# Changing a minibinder against phycocyanobilin:ferredoxin oxidoreductase

The starting design is a helical, 69-residue minibinder set against phycocyanobilin:ferredoxin oxidoreductase from *Prochlorococcus marinus*. All structures and binding outcomes here are computed, not measured.

Target sequence: MFAKSFPLNPFLESVADRIRERVKGLTGVESLELAPDLKNIYGKTDGEDFFIFNELHQSRGFRKLHIETAVFEPSLEILHVVFFPDPAFDLPIFGVDLIAVPQGISAAIVDLSPVRDKLPRTIENQLAQIEIPSFEKVRKLPDWGDIFSSHVQFITPIGAEENGFFLDLVDKFLTILIDYSESIEPDLDDSPFTIERIEGQMYYCLQQKQNDKTRNVLAKAFSPNWANQYIEMVLFDMPVHTKNLDN

Starting binder: SSFFAELFAGGYGFQFPPPLLVLVVKFFNDTGNPKMDEEDKKLIREMFQAETFDEALDTFEKLVDYRNQ

Computed backbone of the complex, before any changes:
């Protein structure tokens, strides 16, 4: 039995709980099994205790819904959320990261990132209609930030008011995504569109799984069993329509 | 004790943080010598500044090799 020794920042917890609530309402949602030492990763590094908690789900339209919280007492807290779409559906990737340090929230980002060149038109139009709050500290994307949509919000929220504005944006992005996902039907598994979306997601995964270097490097650092499970379940899972390749 | 806070104070995009963070912290915890020296920190900073996961992994391998000396 493991209890969380260090409570998550209340704002990060509020965002995580909102996202968890939306995940529970998804059509066909089910939890994906994780070994206990992948679900809960804890220990001590450089004098700080850490706890990392992983939640994986899937649903209609979303092949992997990953929610991760990480706590380093007392210096750092992270919420990381990524929803990877089922490539048969014309859906973007949803992402949220929140980083808290003792001084406050150091960074907050939310996006619906295109899998191919463009977002679905309906999603693009609905994102364009959102009235974006005037956040005081807007952050500059790094040079490699062209993977994000033109609607990405990358900020340092100042105070409870801006925290609330950011949570509202997360909820609006989720509502747009979920409503659209419920309004569309999947393409066929062998459709050129499905294949293109698989290629858009799997470029990295296939190269890493076929490259023994990744496995060998991680096996140097960790037990081979933990390394293999982490690769297969968390890092480089195949972006397939169904999760039944080994059943 | 503030190394990870400093590392992330400037922020970064989605691309690498949780997988890289998990790899680093679990590696140090599993070695039984969880303290980081200045070379460890230099390699970790380089790792989090990588432009691709392959570059980050190469730097992580350097960190592993350094610690296993």
């Amino acid at each position: 039995m493991f209890a969380k020794s260090f409570p998550l920042n209340p704002f990060l917890e509020s965002v995580a709980d909102r996202i968890r609530e939306r995940v529970k309402g998804l059509t066909g949602v089910e939890s994906l099994e994780l070994a206990p030492d992948l679900k809960n990763i804890y220990g001590k590094t450089d004098g700080e205790d850490f706890f990392i908690f992983n939640e994986l789900h899937q649903s209609r339209g979303f092949r992997k819904l990953h929610i991760e919280t990480a706590v380093f007492e007392p210096s750092l807290e992270i919420l990381h959320v990524v929803f990877f779409p089922d490539p048969a559906f014309d859906l973007p990737i949803f992402g949220v990261d929140l980083i808290a340090v003792p001084q406050g929230i150091s960074a907050a980002i939310v996006d619906l990132s295109p899998v191919r060149d463009k977002l679905p038109r309906t999603i693009e139009n609905q994102l364009a209609q959102i009235e974006i709050p005037s956040f005081e500290k807007v952050r500059k994307l790094p040079d490699w930030g062209d993977i994000f949509s033109s609607h990405v919000q990358f900020i340092t929220p100042i105070g409870a008011e801006e925290n609330g504005f950011f949570l509202d944006l997360v909820d609006k992005f989720l509502t747009i995504l979920i409503d659209y996902s419920e309004s569309i039907e999947p393409d066929l598994d062998d459709s050129p569109f499905t294949i293109e979306r698989i290629e858009g997601q799997m470029y990295y995964c296939l190269q890493q799984k076929q490259n023994d270097k990744t496995r060998n490097v991680l096996a140097k650092a960790f037990s081979p069993n933990w390394a293999n499970q982490y690769i297969e379940m968390v890092l480089f899972d195949m972006p397939v329509h169904t999760k039944n390749l080994d059943n | 004790s503030s190394f990870f806070a400093e590392l992330f104070a400037g922020g970064y995009g989605f691309q690498f943080p949780p997988p890289l963070l998990v790899l680093v912290v679990k590696f140090f915890n599993d070695t039984g010598n969880p303290k980081m020296d200045e070379e460890d920190k230099k390699l970790i900073r380089e790792m989090f500044q990588a432009e691709t996961f392959d570059e980050a992994l190469d730097t992580f391998e350097k960190l592993v090799d350094y610690r296993n000396q």

Binder helix 1 and the following loop lie against the target's strands. Helix 2 sits between those strands and the target's helices, among largely hydrophobic side chains. Helix 4 runs along target residues Lys213 to Ala221, pairing its acidic groups with lysines. Every change below is in the binder, and each mutant is compared with the working design, the best so far.

## Glycine 11 to asparagine, asparagine 68 to arginine

Gly11 only grazes target Arg139, as Asn68 does target Lys220. The mutant's predicted grip is about as tight as before. Asn11 finds no lasting partner, while Arg68 hydrogen-bonds to the backbone of target Lys220 and Ala221. Neither change is kept.

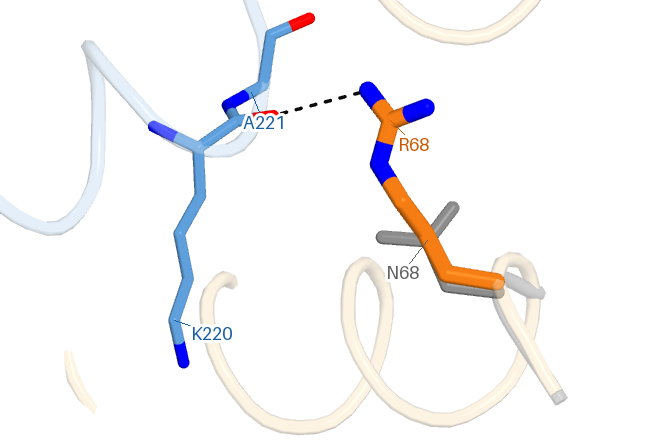
Asparagine 68 to arginine beside target Lys220 and Ala221, with the old side chain gray, the new one orange and target residues blue. Each close-up shows one of several predicted models, with close polar atoms joined by dashes; the text follows the consensus of the predictions, so the two can differ.

## Phenylalanine 8 to asparagine, glutamate 61 to tryptophan

Phe8 rests against target Leu76, Ile78 and Ile99; Glu61 touches target Val217 and forms a salt bridge with Lys220. Together, the changes are predicted to loosen binding. Asn8 keeps only Ile99 of that patch, adding a hydrogen bond to target Ser106, and Trp61 meets target Lys220 without pairing its charge. Either loss could be responsible, and both changes are dropped.

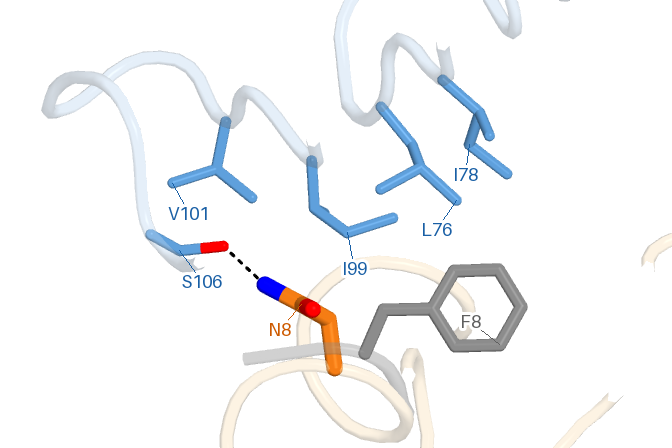
Phenylalanine 8 to asparagine, with target Leu76, Ile78, Ile99 and Ser106.

## Asparagine 68 to arginine

Asn68, at the fringe of target Lys220, now changes alone. Predicted affinity is maintained. Arginine again reaches the backbone of target Lys220 and Ala221, but such bonds may do little more than replace bonds to water. Asn68 stays.

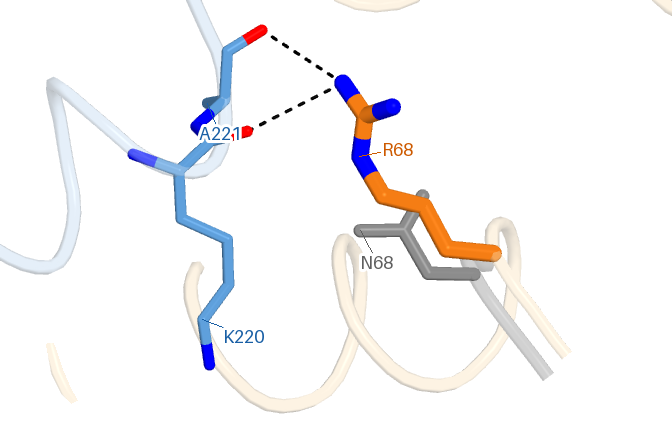
Asparagine 68 to arginine, with target Lys220 and Ala221.

## Glutamine 15 to leucine

Loop residue Gln15 leans on target Trp144. Modelled in the complex, the mutant seems no different as a binder. Leucine adds target Ile109, Pro142 and Phe148, but binder Pro18 and Pro19 lose contacts, perhaps cancelling the gain. Gln15 stays.

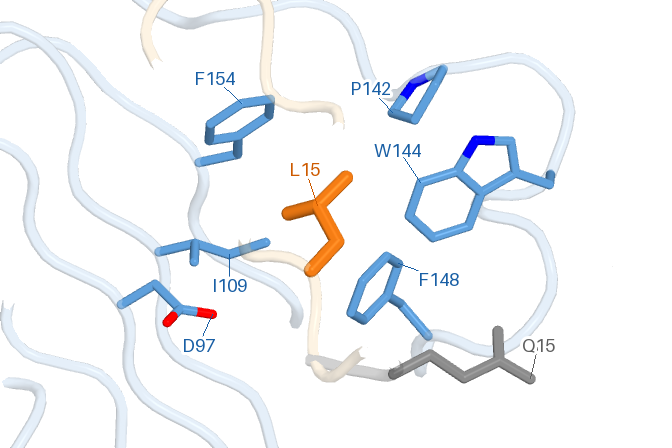
Glutamine 15 to leucine near target Ile109, Pro142, Trp144 and Phe148, with the old binder overlaid on the new pose.

## Valine 22 to threonine, valine 64 to isoleucine

In helix 2, Val22 contacts target Ile52, Trp226 and Tyr230; in helix 4, Val64 contacts target Lys220 and Ala221. The predicted grip is far tighter than before. Thr22, similar in size but bearing a hydroxyl, trades target Trp226 for Ile41, while Ile64 keeps the same partners. This mutant alone cannot apportion the credit. It becomes the working design.

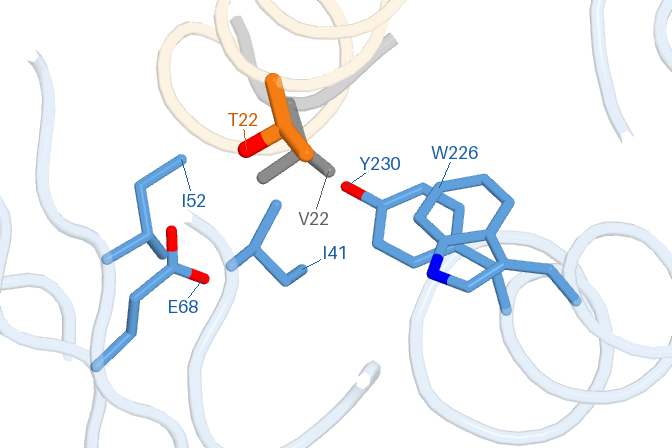
Valine 22 to threonine, with target Ile41, Ile52, Glu68, Trp226 and Tyr230.

## Glycine 11 to asparagine, glutamine 15 to leucine

Gly11 skims target Arg139, and Gln15 now both touches and hydrogen-bonds to target Trp144. Built into the working design, the pair preserves predicted binding. Asn11 remains peripheral; Leu15 meets target Phe148 and bonds through its backbone to target His80, apparently an even exchange. Neither is kept.

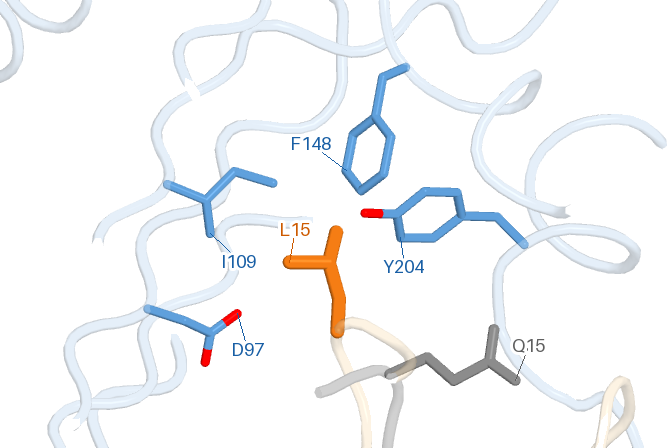
Glutamine 15 to leucine near target Asp97, Ile109 and Phe148, with the old binder overlaid on the new pose.

## Phenylalanine 8 to methionine

Phe8, in helix 1, currently lies against target Leu76 and Ile99. Predicted affinity decreases sharply. The binder cannot be placed reliably, so its new contacts are unknown. A flexible hydrophobic chain seems a poor substitute for the broad, rigid ring, and Phe8 stays.

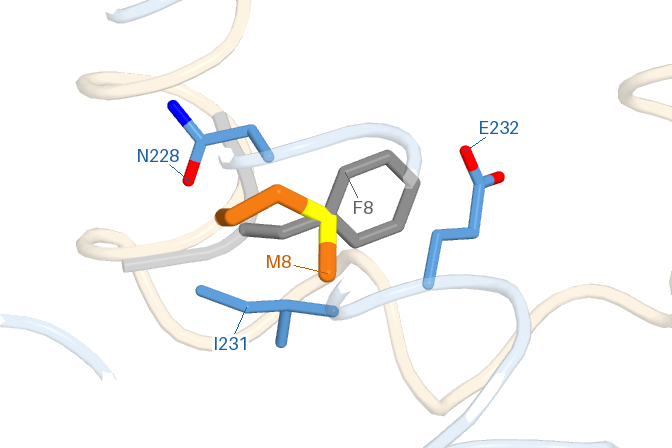
Phenylalanine 8 to methionine, with target Asn228, Ile231 and Glu232 and the old binder overlaid on the new pose.

## Leucine 23 to valine, asparagine 33 to histidine

Leu23 nestles among target Leu218, Phe222, Trp226 and Tyr230. Loop residue Asn33 touches target Lys44 and Thr45 and hydrogen-bonds to the backbone of Asp46 and Gly47. The modelled mutant appears a far weaker binder. The shorter valine reaches only target Phe222 and Tyr230, and His33 holds no steady partner. Lost packing, lost hydrogen bonds or both may be the cause. The pair is dropped.

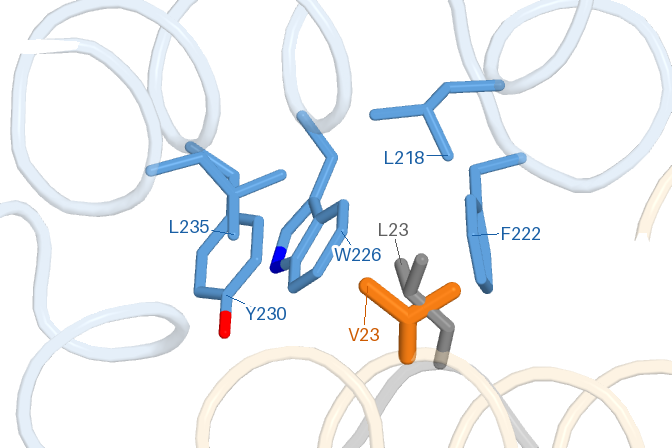
Leucine 23 to valine, with target Leu218, Phe222, Trp226 and Tyr230.

## Glycine 10 to phenylalanine, glycine 11 to glutamate

Both glycines, where helix 1 ends, merely brush target Arg139. The predicted grip is looser than before. The replacements make equally faint contact, so their contacts do not explain the result; the turn may need glycine's backbone freedom, particularly at position 10. Both glycines stay.

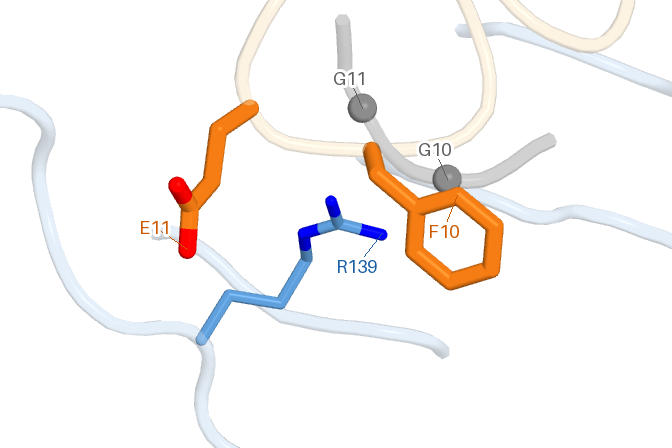
Glycine 10 to phenylalanine and glycine 11 to glutamate, with target Arg139.

## Isoleucine 64 to valine

Ile64 sits against target Lys220 and Ala221. Restoring valine loosens predicted binding. Valine has the same partners, leaving no local explanation, although binder Gln15, Phe16 and Asn33 lose contacts elsewhere. Isoleucine seems to help in this background and is retained.

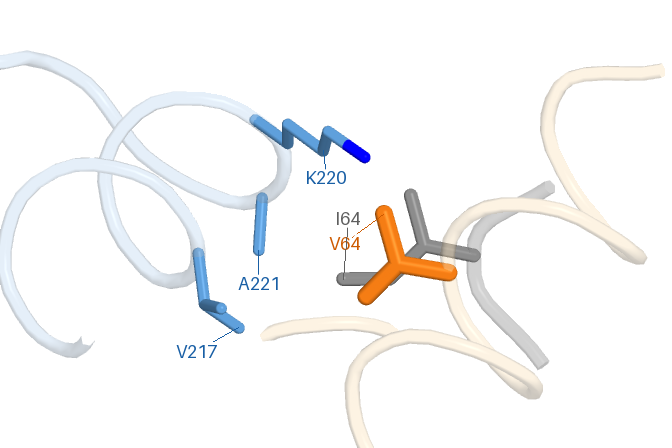
Isoleucine 64 to valine, with target Val217, Lys220 and Ala221.

## Methionine 36 to lysine, aspartate 65 to glutamate

Loop residue Met36 touches target Asp46 and bonds to it through the backbone; Asp65, in helix 4, forms a salt bridge with target Lys220. Predicted affinity increases slightly. Yet Lys36 has no stable contact, and Glu65 scarcely reaches target Lys220. The gain may arise elsewhere, as the binder's backbone forms new hydrogen bonds to target Arg139 and Trp144. Both changes join the working design.

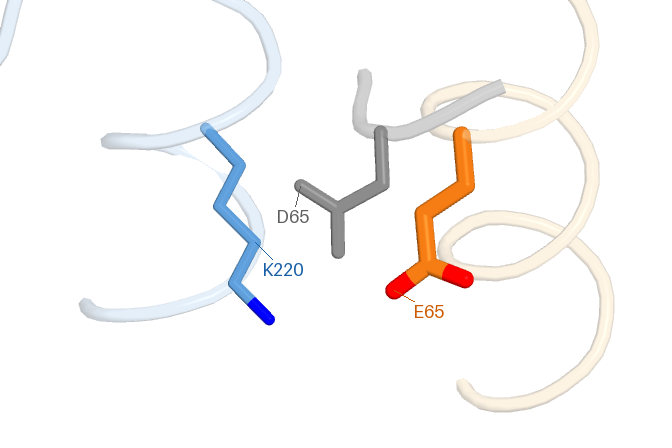
Aspartate 65 to glutamate, with target Lys220.

## Isoleucine 64 to valine, beside Glu65

Ile64 still contacts target Lys220 and Ala221, now in a binder carrying Lys36 and Glu65. The modelled mutant seems a slightly stronger binder. Valine keeps those partners, and binder Asn68 gains a hydrogen bond to the backbone of target Lys220. The reversal from the earlier result suggests that the preferred size here depends on the surrounding sequence. Val64 is carried forward.

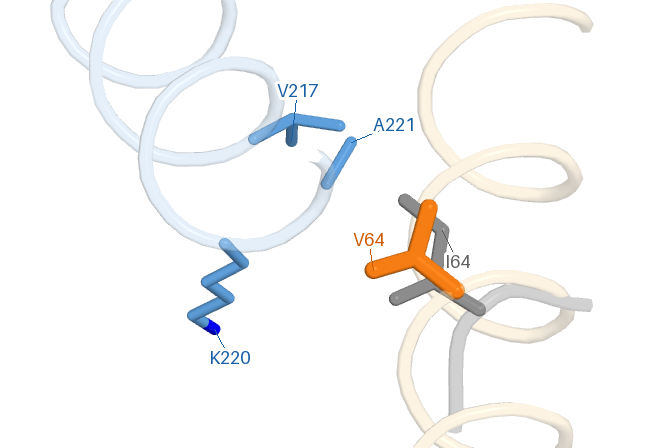
Isoleucine 64 to valine, shown against target Val217, Lys220 and Ala221.

## Alanine 9 to leucine, threonine 22 to isoleucine

Ala9 lightly touches target Val101, Gln103 and Ser106. Thr22 now contacts target Ile52, Glu68 and Phe72, hydrogen-bonding to the glutamate. Together, the changes greatly loosen predicted binding, and no dependable arrangement emerges. Isoleucine cannot supply that hydrogen bond, and leucine may crowd its neighbors, but the effects cannot be separated. Both are dropped.

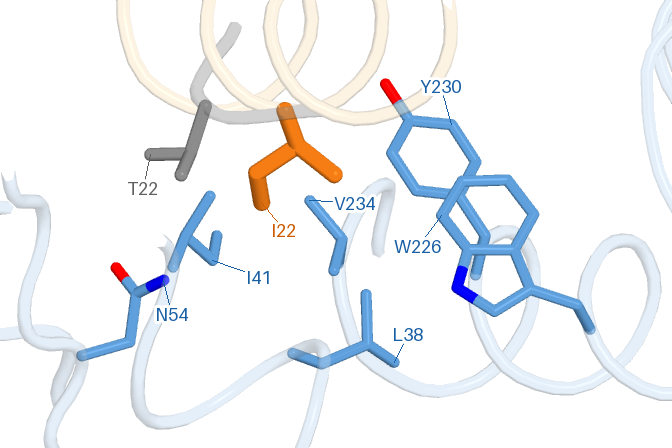
Threonine 22 to isoleucine, with target Ile41, Trp226 and Tyr230 and the old binder overlaid on the new pose.

## Glutamine 15 to tryptophan, proline 17 to asparagine

Gln15 now only grazes target Trp144, while Pro17 rests on target Trp144 and Gln208. Predicted affinity falls steeply, and the binder's placement becomes uncertain. Tryptophan may be too bulky, or losing proline may slacken the loop before helix 2. Neither is kept.

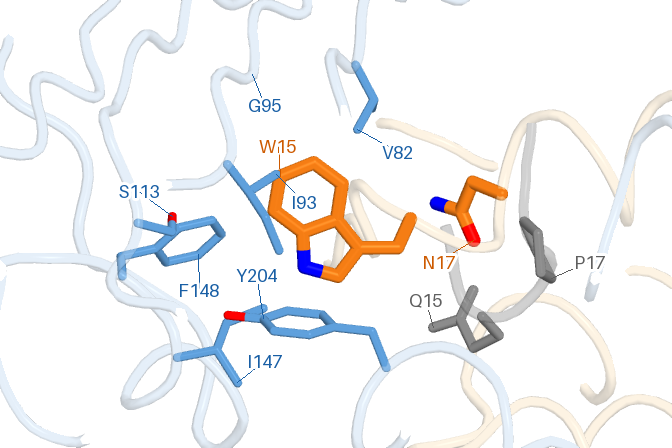
Glutamine 15 to tryptophan and proline 17 to asparagine, with target Ile147, Phe148 and Tyr204 and the old binder overlaid on the new pose.

## What this target wants from a binder

The best design carries valine 22 to threonine, methionine 36 to lysine and aspartate 65 to glutamate. Its interface is confidently modelled, and it is predicted to bind far better than the start.

Final binder: SSFFAELFAGGYGFQFPPPLLTLVVKFFNDTGNPKKDEEDKKLIREMFQAETFDEALDTFEKLVEYRNQ

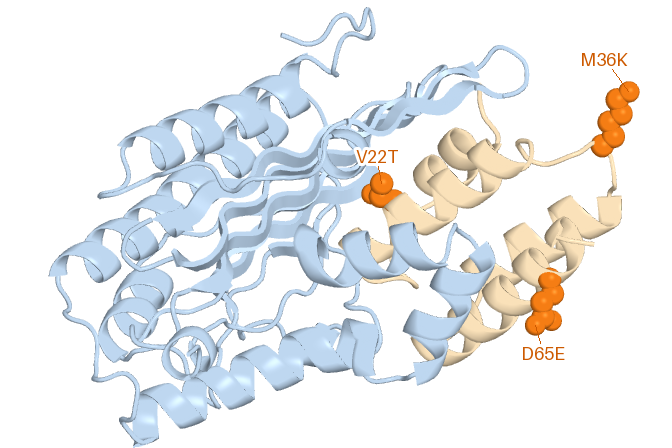
The final complex, with the target pale blue, the binder pale orange and side chains that differ from the start as orange spheres.

The predictions favor an aromatic ring at binder position 8, against target Leu76 and Ile99. Paired changes suggest, less directly, a small hydroxyl-bearing residue at 22 near target Glu68, leucine's reach at 23 into the target's aromatic cluster, and proline at 17 against target Trp144. In the final model, binder Asp58, Glu61 and Glu65 supply negative charge opposite target Lys213 and Lys220. Position 64 suits a branched hydrophobic residue, with valine slightly preferred once Lys36 and Glu65 are present.

The predictions disfavor methionine at 8, and the pairs that replace Gly10 and Gly11, shorten Leu23 while removing Asn33, or combine added bulk with the loss of Pro17 or Thr22. Extra contacts from leucine at 15 or arginine at 68 bring no expected gain.